# Fitting a nanobody to a bacterial macro domain

The nanobody in this run covered a mixed surface on its target, a bacterial macro domain-containing protein. A strand offered exposed backbone and hydrophobic side chains, while nearby helices added a leucine and several acidic residues.

Target sequence: MIKYVKGDILLDKAQLVAHGVAPNDHFNQGLALSLRENWPGMYKDFRHYCQTQHPAPGTLWVWVAADGTRFANLLTQEGVQEHGAKPGKASVSHVNHCLRELRKLVESEGVNTVALPRLATGVGGLDWQDVKPLIENHLGDLGATVHVYETYVPGQAA

Starting nanobody: QVQLVESGGGLVQPGGSLRLSCAASGFTISDKFMIWVRQAPGKGPEWIAYIYRNSIQYRDDSTKGRFTISRDNAKNTLYLQMTSLKPEDTALYYCARLRLRDNRLIYRGPGTQVTVSS

In silico complex, binder last:
Amino acid sequence: MIKYVKGDILLDKAQLVAHGVAPNDHFNQGLALSLRENWPGMYKDFRHYCQTQHPAPGTLWVWVAADGTRFANLLTQEGVQEHGAKPGKASVSHVNHCLRELRKLVESEGVNTVALPRLATGVGGLDWQDVKPLIENHLGDLGATVHVYETYVPGQAA
Amino acid sequence: QVQLVESGGGLVQPGGSLRLSCAASGFTISDKFMIWVRQAPGKGPEWIAYIYRNSIQYRDDSTKGRFTISRDNAKNTLYLQMTSLKPEDTALYYCARLRLRDNRLIYRGPGTQVTVSS
């Protein structure tokens, strides 16, 4: 069941927090920057993962923080094309594949609560009106509660 | 019947290498979180690394450059390649399935002993 909420996703107590990222992402802007600042270990491990495994868009990467917070890094965007460059664009196709993989993870692991942002609409460049139906299609009939942060309010619990 | 069976432990000198194996039966490991854990005498269990598809995480830097987790899906087998072994690596090593929902270890194997001593 999807619930559209207002607040700060980083304060959500969901079992699994998902966000969009690019292969070799530097986490330099927006939610990604907040994630790098709060969980620098995830950023370092993601960079290492990308440099050794070369993951493709449309896949996901899970990271577990020392405090038990669990992140699904959804590779919704084309990779960084130059050293120090910005991440590439997201596509509806990559978002669709990432959401399918997220659904599989939620079902196979018995996850009861998930939090998502306005996936792929910041640096990824997609319109929310194109992404929102994809989220509803893949996650709308899950038994899990899915918090979708339609409005970001820093420091406010939803 | 679900079973995990570890092998490849033994006595090795400091600086040596070992490859641990964890053969799984009764379930397929390819799309499950699989984890290596060790327990030294008189200490609590300490996770080392886990793998989920292409997602790999190591607990800390003390083992990151020396230990490598991997799997062979065709053999339904998990591996831990250990190099540059130190006396403090002496422990019982076992594999398990890590359930993401609550981070609990399930389907635990009996373990294989690794002893690093001159």

Every structure here was computed, and every verdict on binding is a prediction from a modeled interface score, with nothing measured. Residues are numbered sequentially along each chain, not by an antibody scheme.

At the start, the binder's CDR2 loop lay along the target strand from Trp61 to Val64, while CDR1 and CDR3 met the helix carrying Leu105 and Glu109.

## CDR1 and CDR3 beside the helix

The first step changed binder Phe33 to Gln, and the result was inferior by the score. The ring had rested against target Val62, Leu105 and Glu109, and with glutamine the complex could not be modeled confidently. In this arrangement, the partly greasy patch probably needed a hydrophobic partner. The starting design stayed.

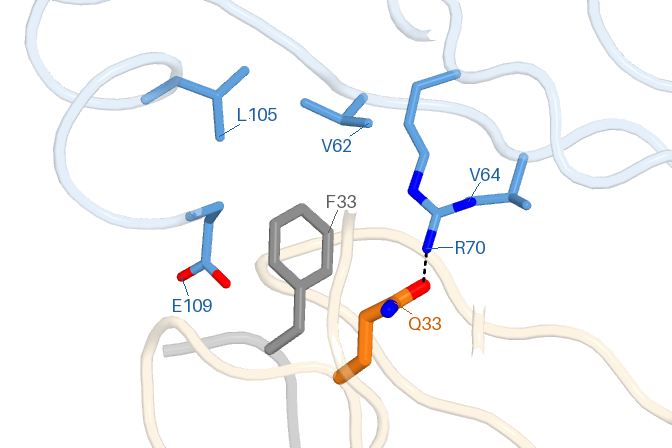
Binder Phe33 to Gln, with the old side chain in gray, the new one in orange, and target Val62, Leu105 and Glu109 among the residues in blue. Only one of the repeated predictions is pictured each time, with dashes for its possible hydrogen bonds; the description keeps to bonds found in a majority of the models.

Changing binder Leu100 to Phe proved superior by the score. Leucine had touched target Arg70, Leu105 and Glu109, with backbone hydrogen bonds to Arg70 and Glu109. Phenylalanine preserved all of this and also reached target Leu16 and Val62, suggesting that the larger ring filled the hydrophobic space more completely. This became the best design so far.

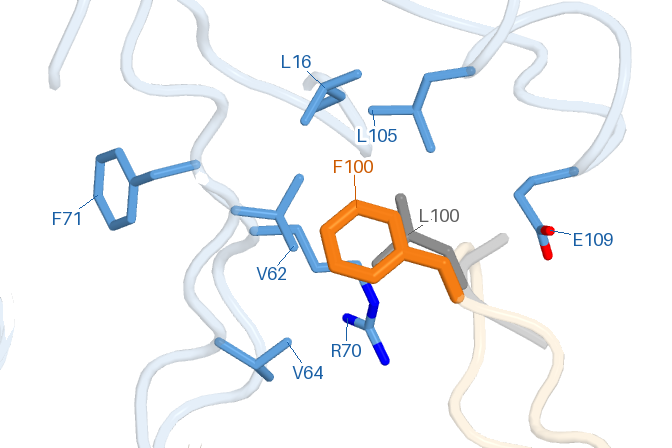
Binder Leu100 to Phe among target Leu16, Val62, Arg70, Leu105 and Glu109.

Binder Phe33 to Gln, paired with Asp102 to Asn, was far inferior by the score. Gln33 gave up the ring's packing and only grazed target Val64, while position 102 still just brushed target Arg70. Target Glu109 also lost its salt bridge to binder Arg97 and its hydrogen bond to the Phe100 backbone. The first step casts suspicion on Gln33, though Asn102 may have contributed. Neither was kept.

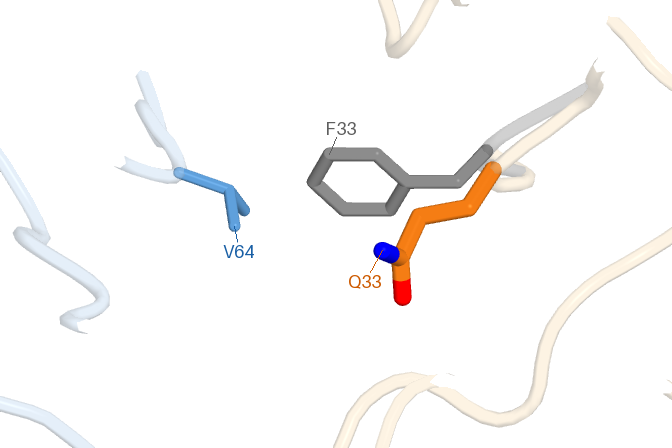
Binder Phe33 to Gln near target Val64, with the old binder overlaid on the new pose.

On its own, binder Asp102 to Arg was inferior by the score and was dropped. Aspartate had made glancing contact with target Arg70, and arginine found no stable partner. Binder Phe100 picked up target Gln15 but lost Val62, Leu105 and its backbone bond to Glu109, so the cost may have come from unsettling the loop.

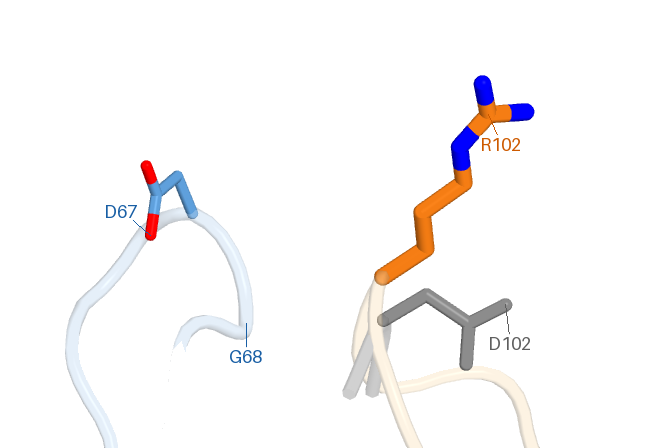
Binder Asp102 to Arg near target Asp67 and Gly68, with the old binder overlaid on the new pose.

The score rated binder Phe33 to His far inferior. No reliable pose emerged to replace the one in which phenylalanine lay on target Val62, Leu105 and Glu109. Histidine is aromatic but smaller and more polar, so a flat ring alone was apparently not enough. Phe33 remained.

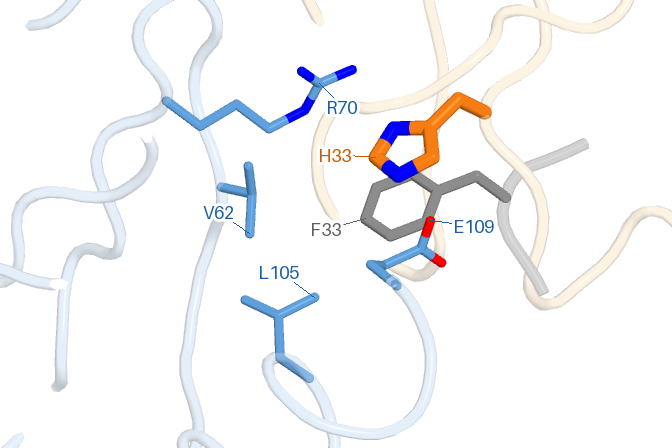
Binder Phe33 to His beside target Val62, Arg70, Leu105 and Glu109.

## CDR2 along the strand

Changing binder Gln57 to Tyr was far inferior by the score. Glutamine had lain against target Trp63 and hydrogen-bonded to the backbone of Val64, whereas the variant could not be placed with confidence. A slim amide suits exposed strand backbone, and a rigid ring probably could not reproduce that fit. Gln57 was retained.

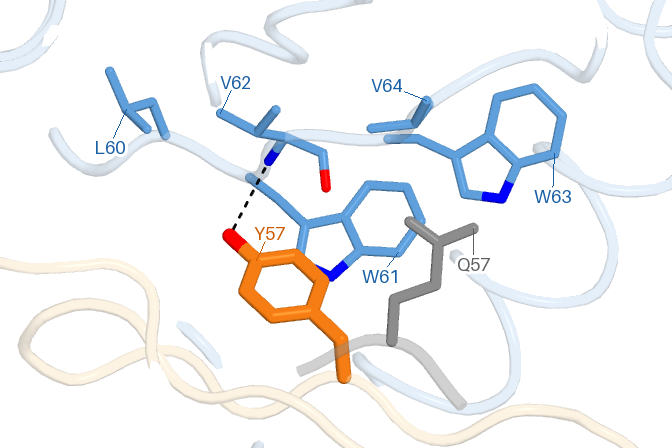
Binder Gln57 to Tyr along the target strand from Leu60 to Val64.

Binder Ser55 to Trp came out inferior by the score. Serine had touched target Trp61 and Val62 and formed a hydrogen bond to the Val62 backbone. Tryptophan extended the packing to target Tyr49 and Leu60 but lost that bond, which the extra surface apparently did not repay. The best design so far still carried only Leu100 to Phe.

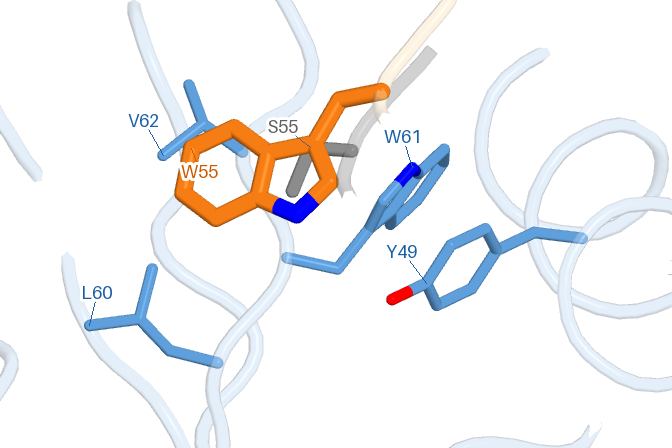
Binder Ser55 to Trp with target Tyr49, Leu60, Trp61 and Val62.

## Around target Arg70 and the neighboring loops

The next step combined binder Phe33 to Gln, Leu98 to Pro and Arg99 to Pro, and it was superior by the score. The pose shifted. In place of the ring's hydrophobic packing, Gln33 hydrogen-bonded to target Arg70 and Glu109. Binder positions 98 and 99 had only skimmed Glu109; now Pro98 lightly touched Arg70 and the Pro99 backbone bonded to it.

Elsewhere, binder Tyr50 gained target Val62, and binder Arg101 formed a salt bridge with target Asp67. Binder Phe100 met target Gln15, giving up Leu16, Val62 and its backbone bond to Arg70. Prolines restrict a loop's shape and may have favored a pose where glutamine had polar partners, although no single mutation can take the credit. All three were carried forward.

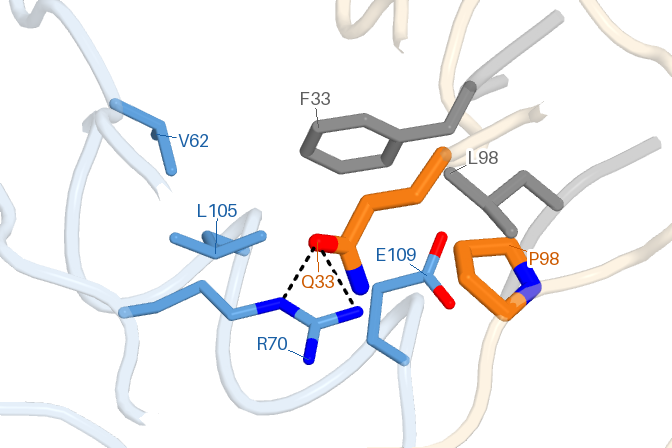
Binder Phe33 to Gln and Leu98 to Pro with target Val62, Arg70, Leu105 and Glu109.

Together, binder Ser30 to Asp and Arg101 to Lys were superior by the score. Position 30 had no lasting target contact before or after. Arg101 had engaged target Gln15, Asp67 and Thr69. Lysine kept the Thr69 hydrogen bond, lay against Gly68 and bonded to the backbones of Lys13 and Ala14. Its compact charged tip may suit those backbone carbonyls, but the two mutations were never separated. Both joined the best design so far.

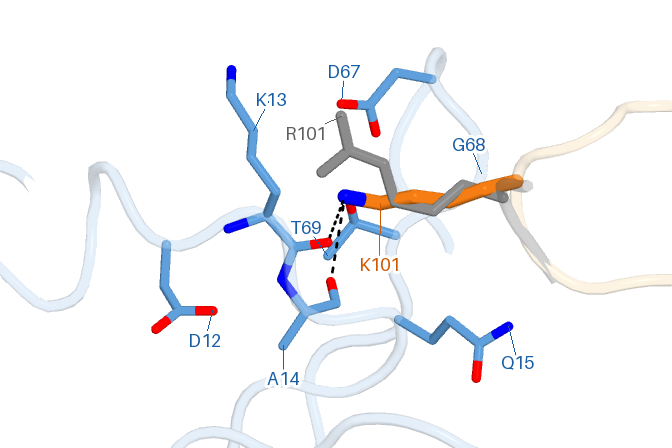
Binder Arg101 to Lys between target Lys13, Ala14 and Gln15 and target Asp67, Gly68 and Thr69.

With binder Gln33 to His, the design was far inferior by the score. Glutamine had hydrogen-bonded to target Arg70 and, through its backbone, to Glu109; histidine gave no trustworthy pose. It seemed unable to mimic either phenylalanine's earlier packing or glutamine's flexible reach, and Gln33 stayed.

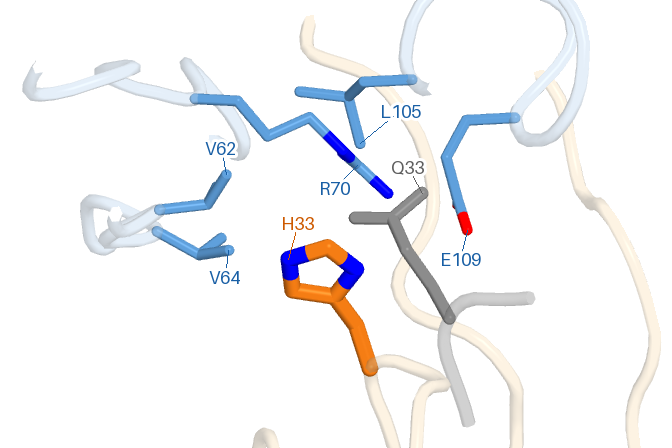
Binder Gln33 to His near target Val62, Arg70 and Glu109.

## The strand and the CDR3 tip

Tried in the shifted pose, binder Ser55 to Trp was far inferior by the score and was discarded. Serine's hold on target Val62 gave way to packing on Asp45, Tyr49 and Trp61, and binder Asn54 gained target Tyr49 and Gln53. However, binder Lys64 lost its salt bridge to target Asp45, and binder Asp31 its backbone bond to target Ser108. The bulk may have levered the binder away from these anchors.

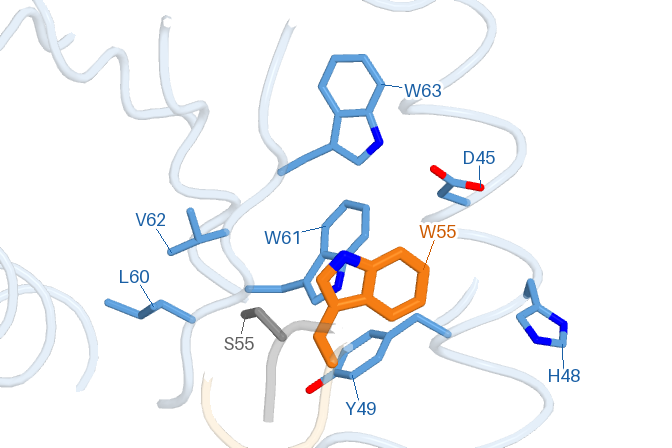
Binder Ser55 to Trp with target Asp45, Tyr49, Trp61 and Val62.

A triple mutation of the binder, Asn54 to Trp, Gln57 to Phe and Lys101 to Ser, was far inferior by the score. Asn54 had hardly met target Tyr49 and Trp61, but Gln57 and Lys101 had both bonded to target backbone. Phenylalanine's side chain has no polar group, and serine lacks lysine's reach. Without a dependable pose the blame could not be divided, and none was kept.

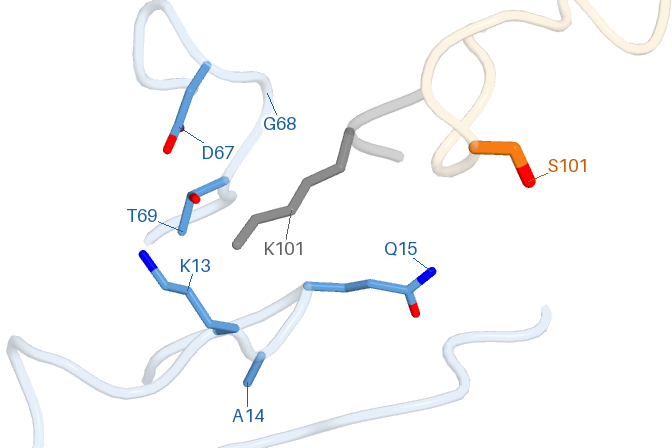
Binder Lys101 to Ser near target Lys13, Ala14, Gly68 and Thr69, with the variant overlaid on the earlier pose.

Binder Phe100 to Leu with Lys101 to Leu was far inferior by the score. Leu100 kept target Arg70, Glu109 and Val111 but lost Gln15. Leu101 merely rested on Gln15, forfeiting lysine's hydrogen bonds to target Lys13, Ala14 and Thr69. Those bonds look like the larger loss, though either mutation could have mattered, and both were dropped.

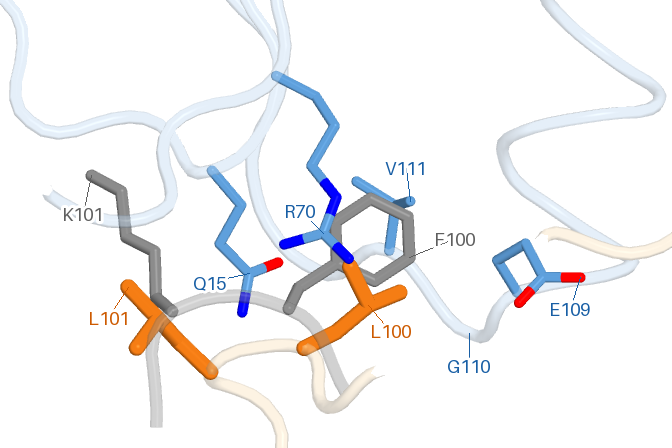
Binder Phe100 to Leu and Lys101 to Leu near target Gln15, Arg70, Glu109 and Val111, with the old binder overlaid on the new pose.

Binder Ser55 to Tyr proved far inferior by the score. Tyrosine exchanged serine's hold on target Val62 for packing on Tyr49 and Trp61 and a bond to the Leu60 backbone. Meanwhile binder Asp31, Lys64 and Lys101 lost their links to target Ser108, Asp45 and Lys13, respectively. As with tryptophan, a large ring seemed to disturb distant contacts, and serine stayed.

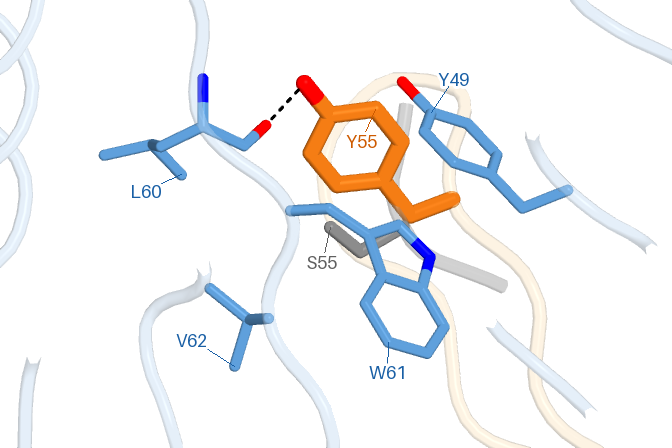
Binder Ser55 to Tyr with target Tyr49, Leu60, Trp61 and Val62.

## The strand's valines and target Glu109

Pairing binder Tyr50 to Asp with Arg97 to Thr gave a design far inferior by the score. Tyrosine had covered target Val62 and Val64, and arginine had formed a salt bridge with target Glu109. The new pose was uncertain, but an acid beside valines and a missing positive charge were both plausible costs. Neither was adopted.

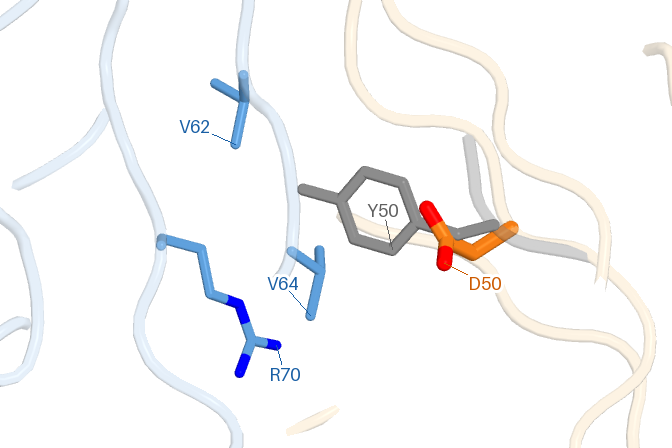
Binder Tyr50 to Asp near target Val62, Val64 and Arg70, with the variant overlaid on the earlier pose.

Binder Asn54 to Tyr plus Phe100 to Glu was far inferior by the score and was set aside. Asn54 had made only faint contacts, while Phe100 had lain against target Gln15, Arg70, Glu109 and Val111. Glutamate may have lost that packing and repelled Glu109, but no convincing pose was found, and Tyr54 could share the blame.

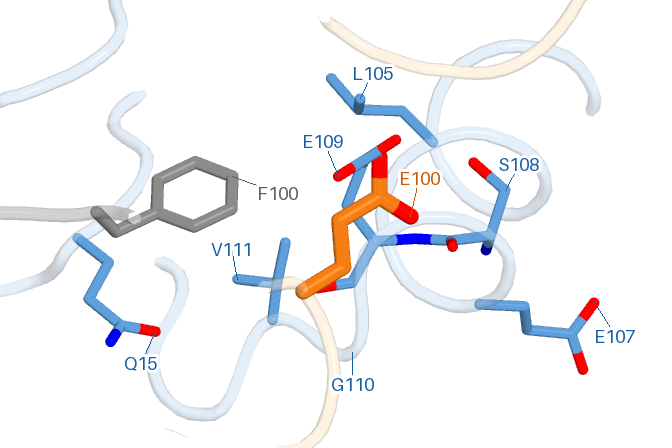
Binder Phe100 to Glu near target Gln15, Glu109 and Val111, with the variant overlaid on the earlier pose.

The combination of binder Asp31 to Arg and Arg97 to Gln was inferior by the score. Position 31 kept its backbone bond to target Ser108, and binder Lys32 gained a bond to that residue's backbone. Neutral Gln97, however, lost the salt bridge to target Glu109, the likelier cause of the decline. Neither mutation was kept.

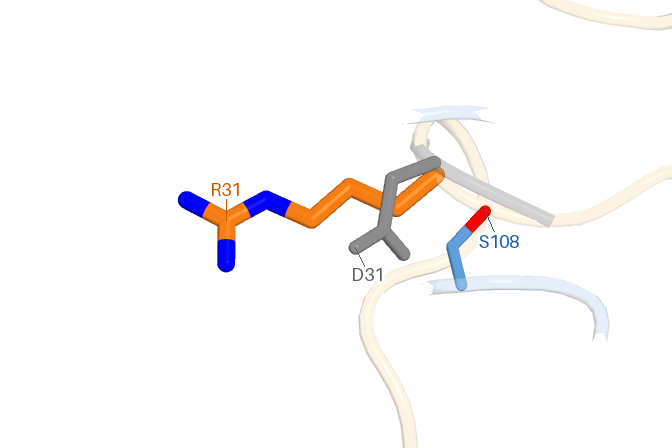
Binder Asp31 to Arg beside target Ser108.

## The whole interface

The best design overall came from the ninth step and carried Ser30 to Asp, Phe33 to Gln, Leu98 to Pro, Arg99 to Pro, Leu100 to Phe and Arg101 to Lys. It was far superior to the start by the score, with a confidently predicted interface.

Final nanobody: QVQLVESGGGLVQPGGSLRLSCAASGFTIDDKQMIWVRQAPGKGPEWIAYIYRNSIQYRDDSTKGRFTISRDNAKNTLYLQMTSLKPEDTALYYCARPPFKDNRLIYRGPGTQVTVSS

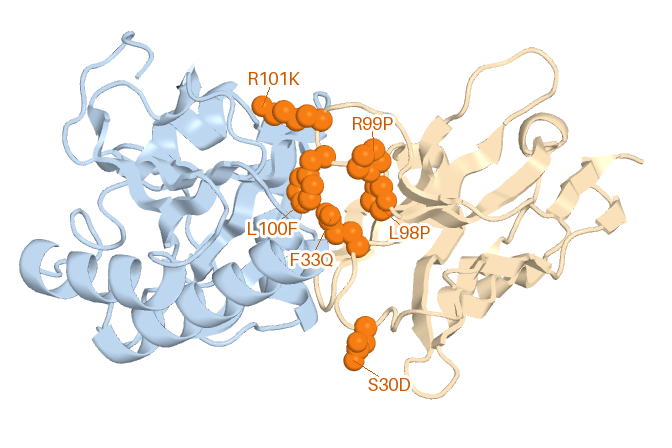
The final complex, with the target in pale blue, the binder in pale orange and the side chains that differ from the start as orange spheres.

Along the target strand, the predictions favor slim polar side chains that bond to backbone, binder Ser55 and Gln57, with Tyr50 and Tyr52 covering the nearby valines and leucine. At the CDR3 tip, they favor an aromatic ring at binder position 100 and a long, positive hydrogen-bond donor at 101. Binder Gln33 was favored only alongside Pro98 and Pro99; without them, phenylalanine did better.

The favored design also met target Glu109, Glu101 and Asp45 with binder Arg97, Arg53 and Lys64, though the last two were never varied. The predictions argue against bulky rings at binder positions 55 and 57, histidine at 33 and arginine at 102. Less certainly, since those mutations came in combinations, they also discourage acids at 50 or 100 and removing the positive charge at 97 or 101.